# Mutating a nanobody against a putative Fis-like DNA-binding protein

The target, a putative Fis-like DNA-binding protein from Marinicella: MSANQPNQKAFTRDSVRRYLESLNGHKANQLYDLVIEETERGMILEVLKWCKGNRSNAADILGITRTTLRNKMNKLKIS

The starting nanobody, numbered sequentially along its chain: QVQLQESGGGLVQAGGSLRLTCALSERTSGLRPLGWFRQPPGKEREFVASLGVLFQTPHYTDSVKGRFTISRDNAENTLYLQMNSLKTEDTAVYYCAASKGPAIGRPEDWDYWGQGTQVTVSS

In silico complex, binder last:
């Protein structure tokens, strides 16, 4: 695929539907955290790569404080 | 409660390919990442690749990028590691792993482990 899909909403909905279908009737109770964690992990990892690991620059790009970035990285187990 | 079993290891010549398979138990609710680690002879277990269960975004250690591909078959509840262009330094016991929370490269963050499958790459 030369470009990413132009419709992030459709991709997210498809991903959530496939996940819910895979539960085979079992209860889903962590979906919100799952969506946010996977999204934030991807976003933070890519910005850190762009910044060559410089956390202050990454926080600036993300529009959050250095402390907020640190807390998210700790929760997501990003070193 | 989650059980993981690896298969597909063996002896292969450098430049060759292997595909590792990890069968997961039928219940995968509550799992976050799925992944592969390896333990080379005389070394500590090290991260190879991971895959998120929702968006299925892969992440690889640098030494395997472009050569290894992690993938998953939801219908068969199976995780794969396609290993191409194998090198002697890829020789290791390979482990399938899963976690109930966020986890990346630290083995201690992963909750469930398989028994391991030996991959030996000869020159």
């Amino acid at each position: 695929m030369s470009a990413n899909q132009p419709n992030q909403k459709a991709f997210t909905r498809d991903s959530v539907r496939r996940y819910l279908e895979s539960l085979n009737g079992h209860k889903a109770n962590q979906l919100y955290d799952l969506v946010i964690e996977e999204t934030e992990r991807g976003m933070i990892l890519e910005v850190l790569k762009w910044c060559k690991g410089n956390r202050s620059n990454a926080a600036d790009i993300l529009g959050i404080t250095r402390t907020t970035l640190r807390n998210k990285m700790n929760k997501l187990k990003i070193s | 409660q989650v059980q993981l079993q690896e298969s597909g290891g063996g002896l292969v010549q450098a430049g060759g390919s292997l595909r590792l398979t990890c069968a997961l138990s039928e219940r995968t609710s509550g799992l976050r990442p799925l992944g592969w680690f390896r333990q080379p002879p005389g070394k500590e277990r090290e991260f190879v690749a991971s895959l998120g269960v929702l968006f299925q975004t892969p992440h690889y250690t640098d030494s395997v990028k472009g050569r290894f591909t992690i993938s998953r078959d939801n219908a068969e509840n199976t995780l794969y590691l396609q290993m191409n262009s194998l090198k002697t330094e890829d020789t290791a016991v390979y482990y399938c792993a899963a976690s109930k929370g966020p986890a990346i490269g630290r083995p201690e963050d992963w909750d469930y482990w398989g028994q391991g499958t030996q991959v030996t790459v000869s020159s």

Every structure and binding change here is a computational prediction, not an experimental observation.

## F55→K

Q: How does F55→K alter the way the binder recognises the target?

A: Predicted recognition worsens sharply. In the starting design, our current lead, CDR2 residue F55 rests against the target's F11, T12, S15 and E38, and its backbone hydrogen-bonds to E38. The variant has no reliable pose. Lysine could in principle pair with E38, but this patch probably needs the broad, nonpolar ring more.

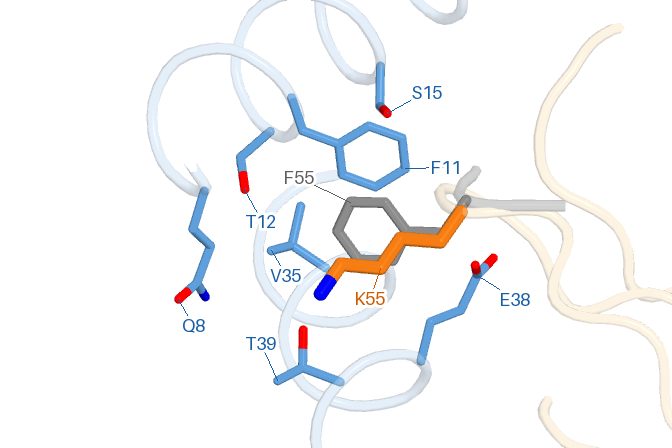
F55→K laid onto the lead's pose near target F11, T12, S15 and E38, with the old side chain gray, the new one orange and target residues blue. In every panel, a dashed line is a polar contact in that particular model; the text follows the consensus of the predictions, so the two can differ.

## G52→S

Q: Is the G52→S variant a poorer binder than the current lead?

A: Yes, it is predicted to be poorer. G52 in CDR2 only grazes the target's E38, and with serine the binder's placement becomes uncertain. Glycine may be needed for its small size or the backbone shapes it permits.

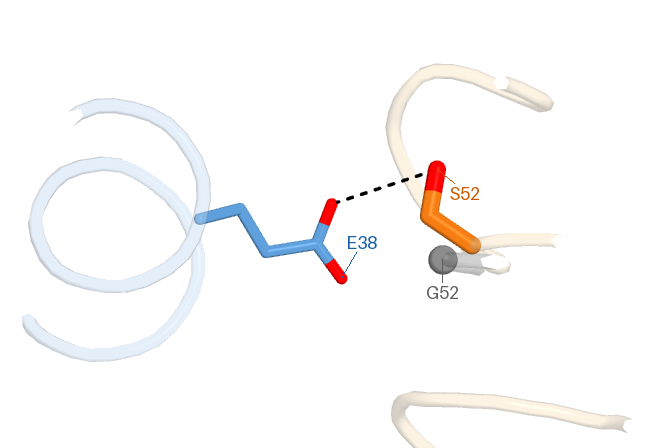
G52→S beside target E38.

## P102→S, I104→L and G105→S

Q: Are P102→S, I104→L and G105→S together an improvement or a regression?

A: A large regression in predicted binding. In the lead's CDR3, P102 nestles against the target's E37, K75 and L76, I104 meets R41 and I78, and G105 makes no lasting contact. No dependable pose emerges, and the three mutations' effects cannot be separated.

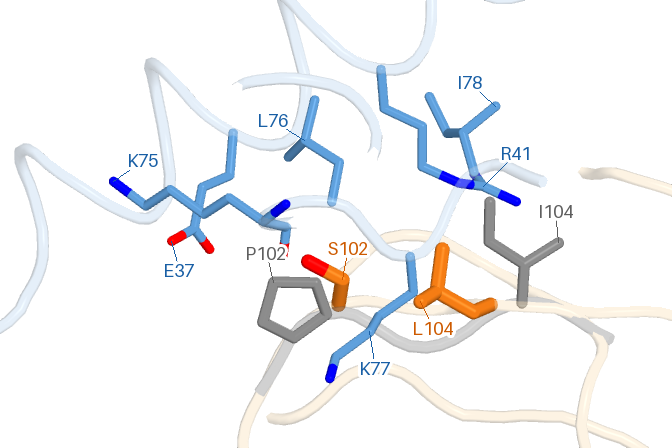
P102→S and I104→L laid onto the lead's pose near target E37, R41, K75, L76 and I78.

## R27→Q, P102→S and D109→R

Q: If built, would a variant with R27→Q, P102→S and D109→R outbind the current lead?

A: Probably not; it is expected to fall far short. R27 in CDR1 touches and hydrogen-bonds to the target's H26, while D109 in CDR3 lies against target K77. The new contacts are unresolved. Putting a positive charge near K77 could hurt, but so could losing R27 or the proline.

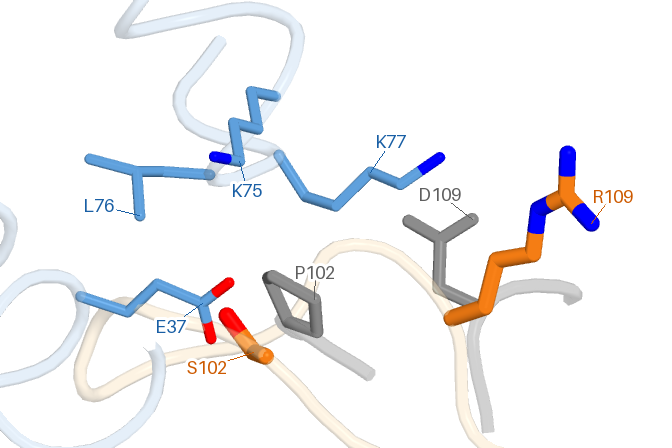
P102→S and D109→R laid onto the lead's pose near target E37, K75, L76 and K77.

## P102→Y

Q: Can P102→Y be regarded as beneficial for engaging the target?

A: No, it is predicted to be highly detrimental, and the model cannot place the binder with confidence. Tyrosine may be too bulky for proline's spot against the target's E37, K75 and L76, and it removes proline's restraint on the backbone.

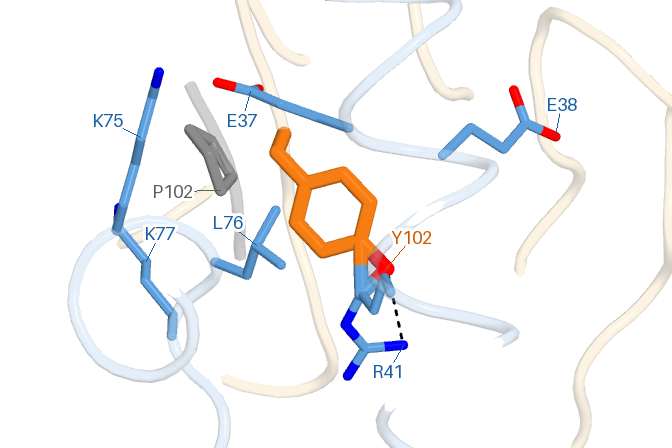
P102→Y near target E37, K75 and L76.

## P102→M

Q: What does P102→M do to recognition of the target?

A: Modelled recognition gets much worse, again without a trustworthy pose. Methionine is nonpolar and flexible, so greasiness alone seems insufficient. Every replacement so far fits the idea that proline's compact, rigid ring matters here.

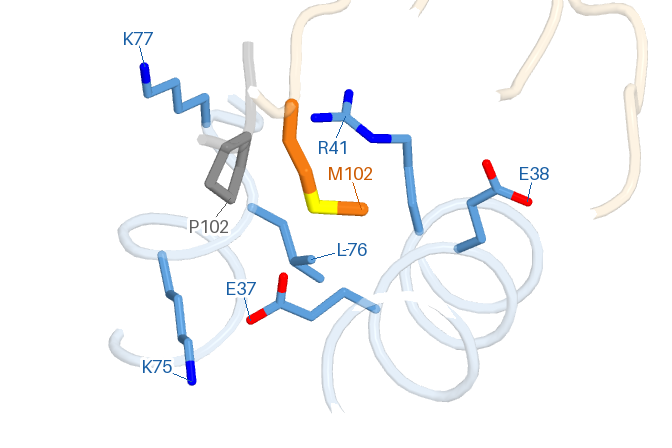
P102→M near target E37, K75 and L76.

## R32→N, L54→Q and I104→F

Q: Do R32→N, L54→Q and I104→F make a poorer binder than the current lead?

A: Yes, a far poorer one in the prediction. R32 in CDR1 forms a salt bridge with the target's E37, and L54 in CDR2 sits among target S15, V16, Y19, L34 and V35. The variant drops that charge, makes the leucine site polar and enlarges residue 104. With its pose uncertain, any of these could be responsible.

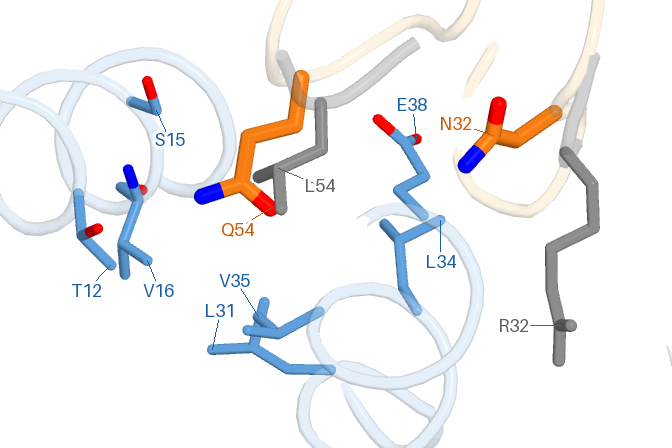
L54→Q and R32→N laid onto the lead's pose near target S15, V16, L34, V35 and E38.

## F55→N

Q: For binding, is F55→N a step forward or back?

A: A long step back, as computed, leaving no credible pose. Neutral asparagine fares badly just as lysine does, which suggests that the shared problem is losing the ring against the target's F11, T12 and S15.

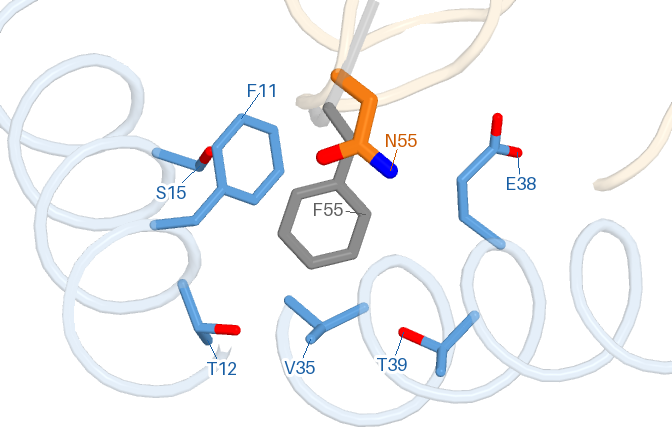
F55→N near target F11, T12, S15 and E38.

## V53→R

Q: Would a V53→R variant, once made, beat the current lead at binding?

A: Probably not; it is predicted to trail by a wide margin. V53 in CDR2 leans on the target's L34 and hydrogen-bonds to E38 through its backbone. The variant's position is unclear, but a long, charged side chain likely suits this nonpolar contact poorly.

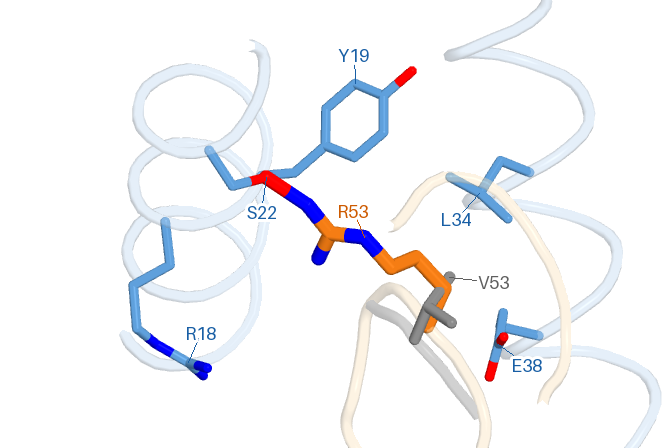
V53→R near target Y19, L34 and E38.

## G52→R, L54→R and D109→Q

Q: Do G52→R, L54→R and D109→Q help the binder engage the target?

A: No, together they are predicted to do great harm. Arginines replace a tiny glycine and a well-enclosed leucine, and the binder loses its negative charge beside the target's K77. Crowding in CDR2 is plausible, though without a settled pose or separate variants it remains a guess.

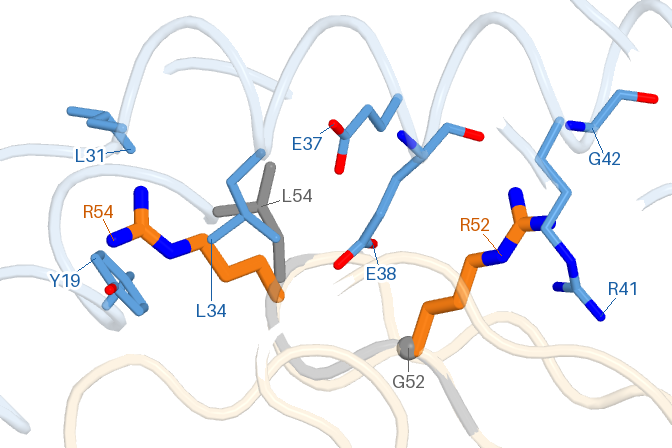
L54→R and G52→R laid onto the lead's pose near target Y19, L34, E37 and E38.

## I104→L

Q: How does I104→L change recognition of the target?

A: Predicted recognition improves, and this variant becomes the current lead. Isoleucine presses against the target's R41 and I78, whereas leucine only brushes K77 and I78, so the contacts don't explain the gain. The result suggests that the earlier CDR3 triple suffered from P102→S, G105→S or the combination.

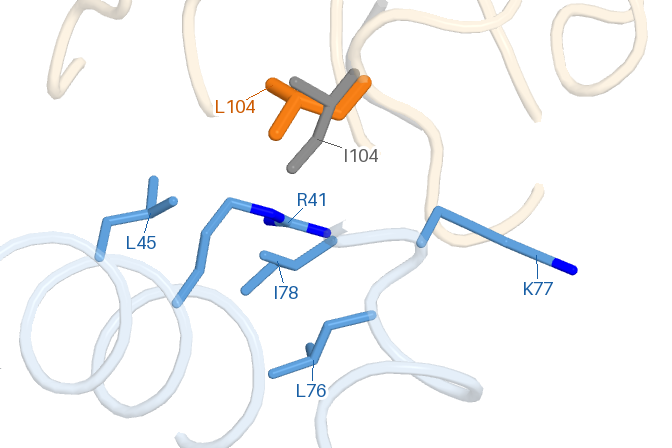
I104→L near target R41, K77 and I78.

## T28→R, S29→Y and G30→T

Q: Is a variant with T28→R, S29→Y and G30→T a weaker binder than the current lead?

A: Yes, it is modelled as much weaker. These CDR1 residues contribute little contact in the lead: T28 has no steady partner, S29 skims the target's L23, and G30 skims Y19. Enlarging all three may disturb the loop, but no clear pose is available to show how.

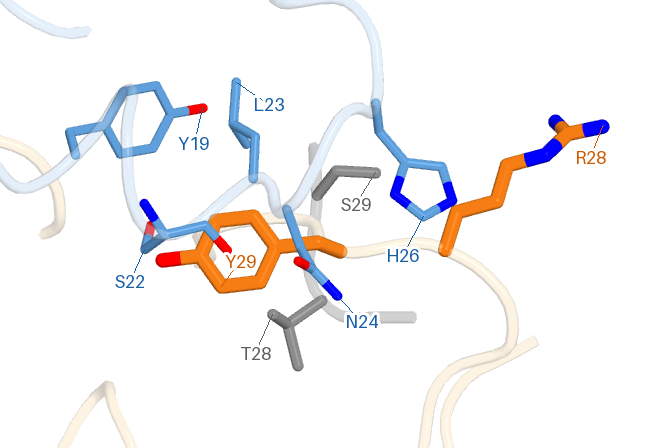
S29→Y and T28→R laid onto the lead's pose near target Y19, S22, L23 and H26.

## S29→Y, G30→T and R32→K

Q: Do S29→Y, G30→T and R32→K amount to an improvement or a regression?

A: A predicted improvement, and all three join I104→L in the current lead. The binder's Y29 now lies against the target's H26, with a backbone hydrogen bond to target Q30, which binder T30 touches lightly. K32 keeps the salt bridge to E37 and adds packing against Q30 and L34.

An aromatic ring is a natural partner for histidine, and lysine offers a nonpolar stem as well as a charge. Still, the gain belongs to the trio as a whole.

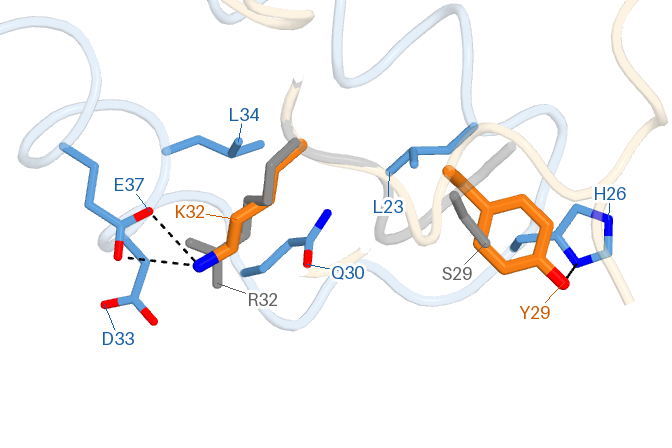
R32→K and S29→Y near target H26, Q30, L34 and E37.

## T28→R

Q: Assuming it were built, would the T28→R variant bind better than the current lead?

A: Probably not; it is expected to fall short. Where threonine has no regular contact, arginine just reaches the target's S22, and binder Y29 gains packing against L23. These additions don't account for the loss. T28→R may also have contributed to the setback of the first CDR1 triple.

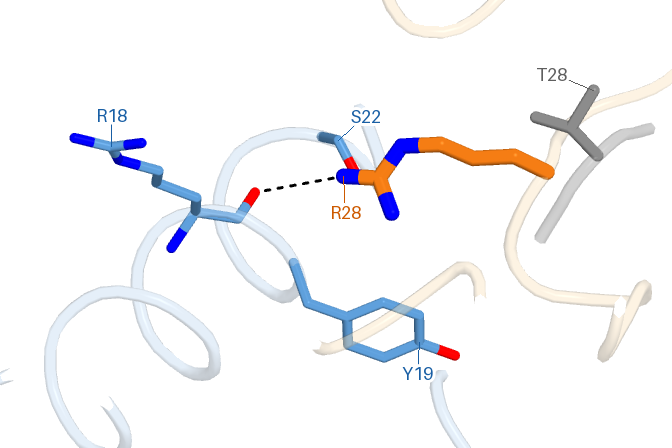
T28→R near target R18, Y19 and S22.

## Y29→L

Q: Is Y29→L beneficial for engagement of the target?

A: No, the model finds it strongly detrimental. Tyrosine's packing against the target's H26 and its backbone hydrogen bond to Q30 both vanish, and leucine finds no stable partner. Over in CDR3, P102 also loses target K75. Tyrosine's reach and flat ring may help seat the whole binder.

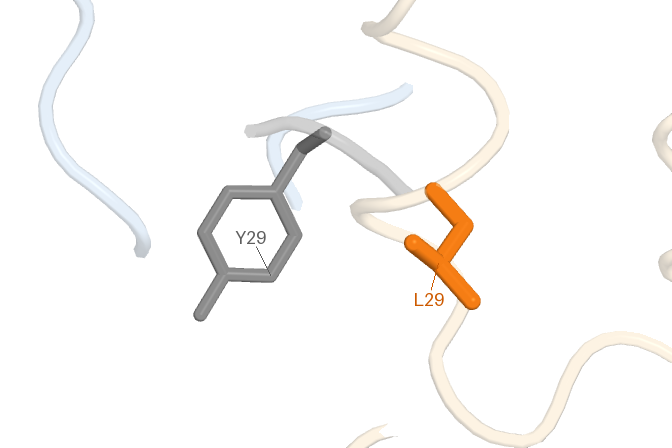
Y29→L, with the lead laid onto the variant's pose and no target residue drawn.

## P33→Q

Q: How does P33→Q affect the binder's recognition of the target?

A: Recognition is predicted to improve, and the mutation is carried forward. P33 in CDR1 has no consistent target contact, while glutamine hydrogen-bonds to the target's R41. Its length and amide group probably let it reach a polar partner that proline cannot.

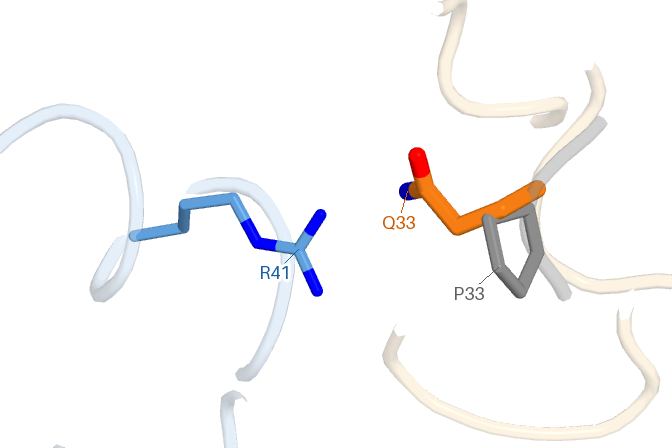
P33→Q beside target R41.

## The resulting design

The best design overall carries S29→Y, G30→T, R32→K, P33→Q and I104→L. Its predicted binding is far better than the starting nanobody's, and its interface is modelled with confidence.

Its sequence: QVQLQESGGGLVQAGGSLRLTCALSERTYTLKQLGWFRQPPGKEREFVASLGVLFQTPHYTDSVKGRFTISRDNAENTLYLQMNSLKTEDTAVYYCAASKGPALGRPEDWDYWGQGTQVTVSS

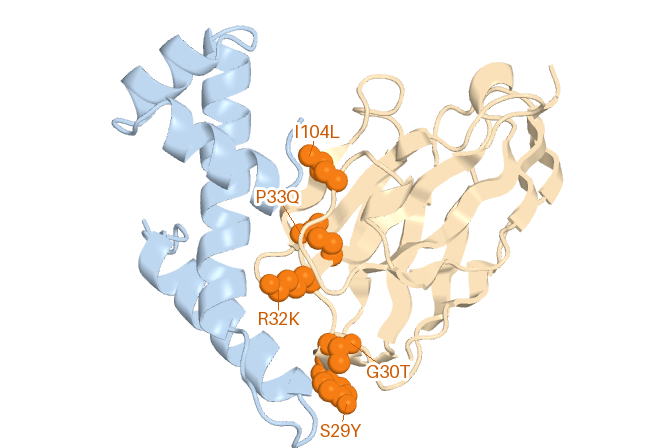
The final complex, with the target pale blue, the binder pale orange and side chains that differ from the start as orange spheres.

## What this target wants from a binder

The predictions favor a nonpolar CDR2 core: V53 on the target's L34, L54 among S15, V16, Y19, L34 and V35, and aromatic F55 against F11, T12, S15 and V35. All three hydrogen-bond to target E38 through their backbones, and position 52 does best as glycine.

In CDR1, they favor tyrosine at 29 against the target's H26, a positive charge at 32 for E37, and glutamine at 33 for R41. T30 and K32 are supported only as part of a group.

In CDR3, they favor proline at 102 against the target's K75 and L76, and leucine over isoleucine at 104. The binder's A103 backbone hydrogen-bonds to R41, and D109 rests against K77. Binder R106 puts a like charge near K77, a possible liability that remains untested.

The predictions argue against polar or charged replacements in the CDR2 core, larger residues at 52, arginine at 28, leucine at 29, and giving up P102.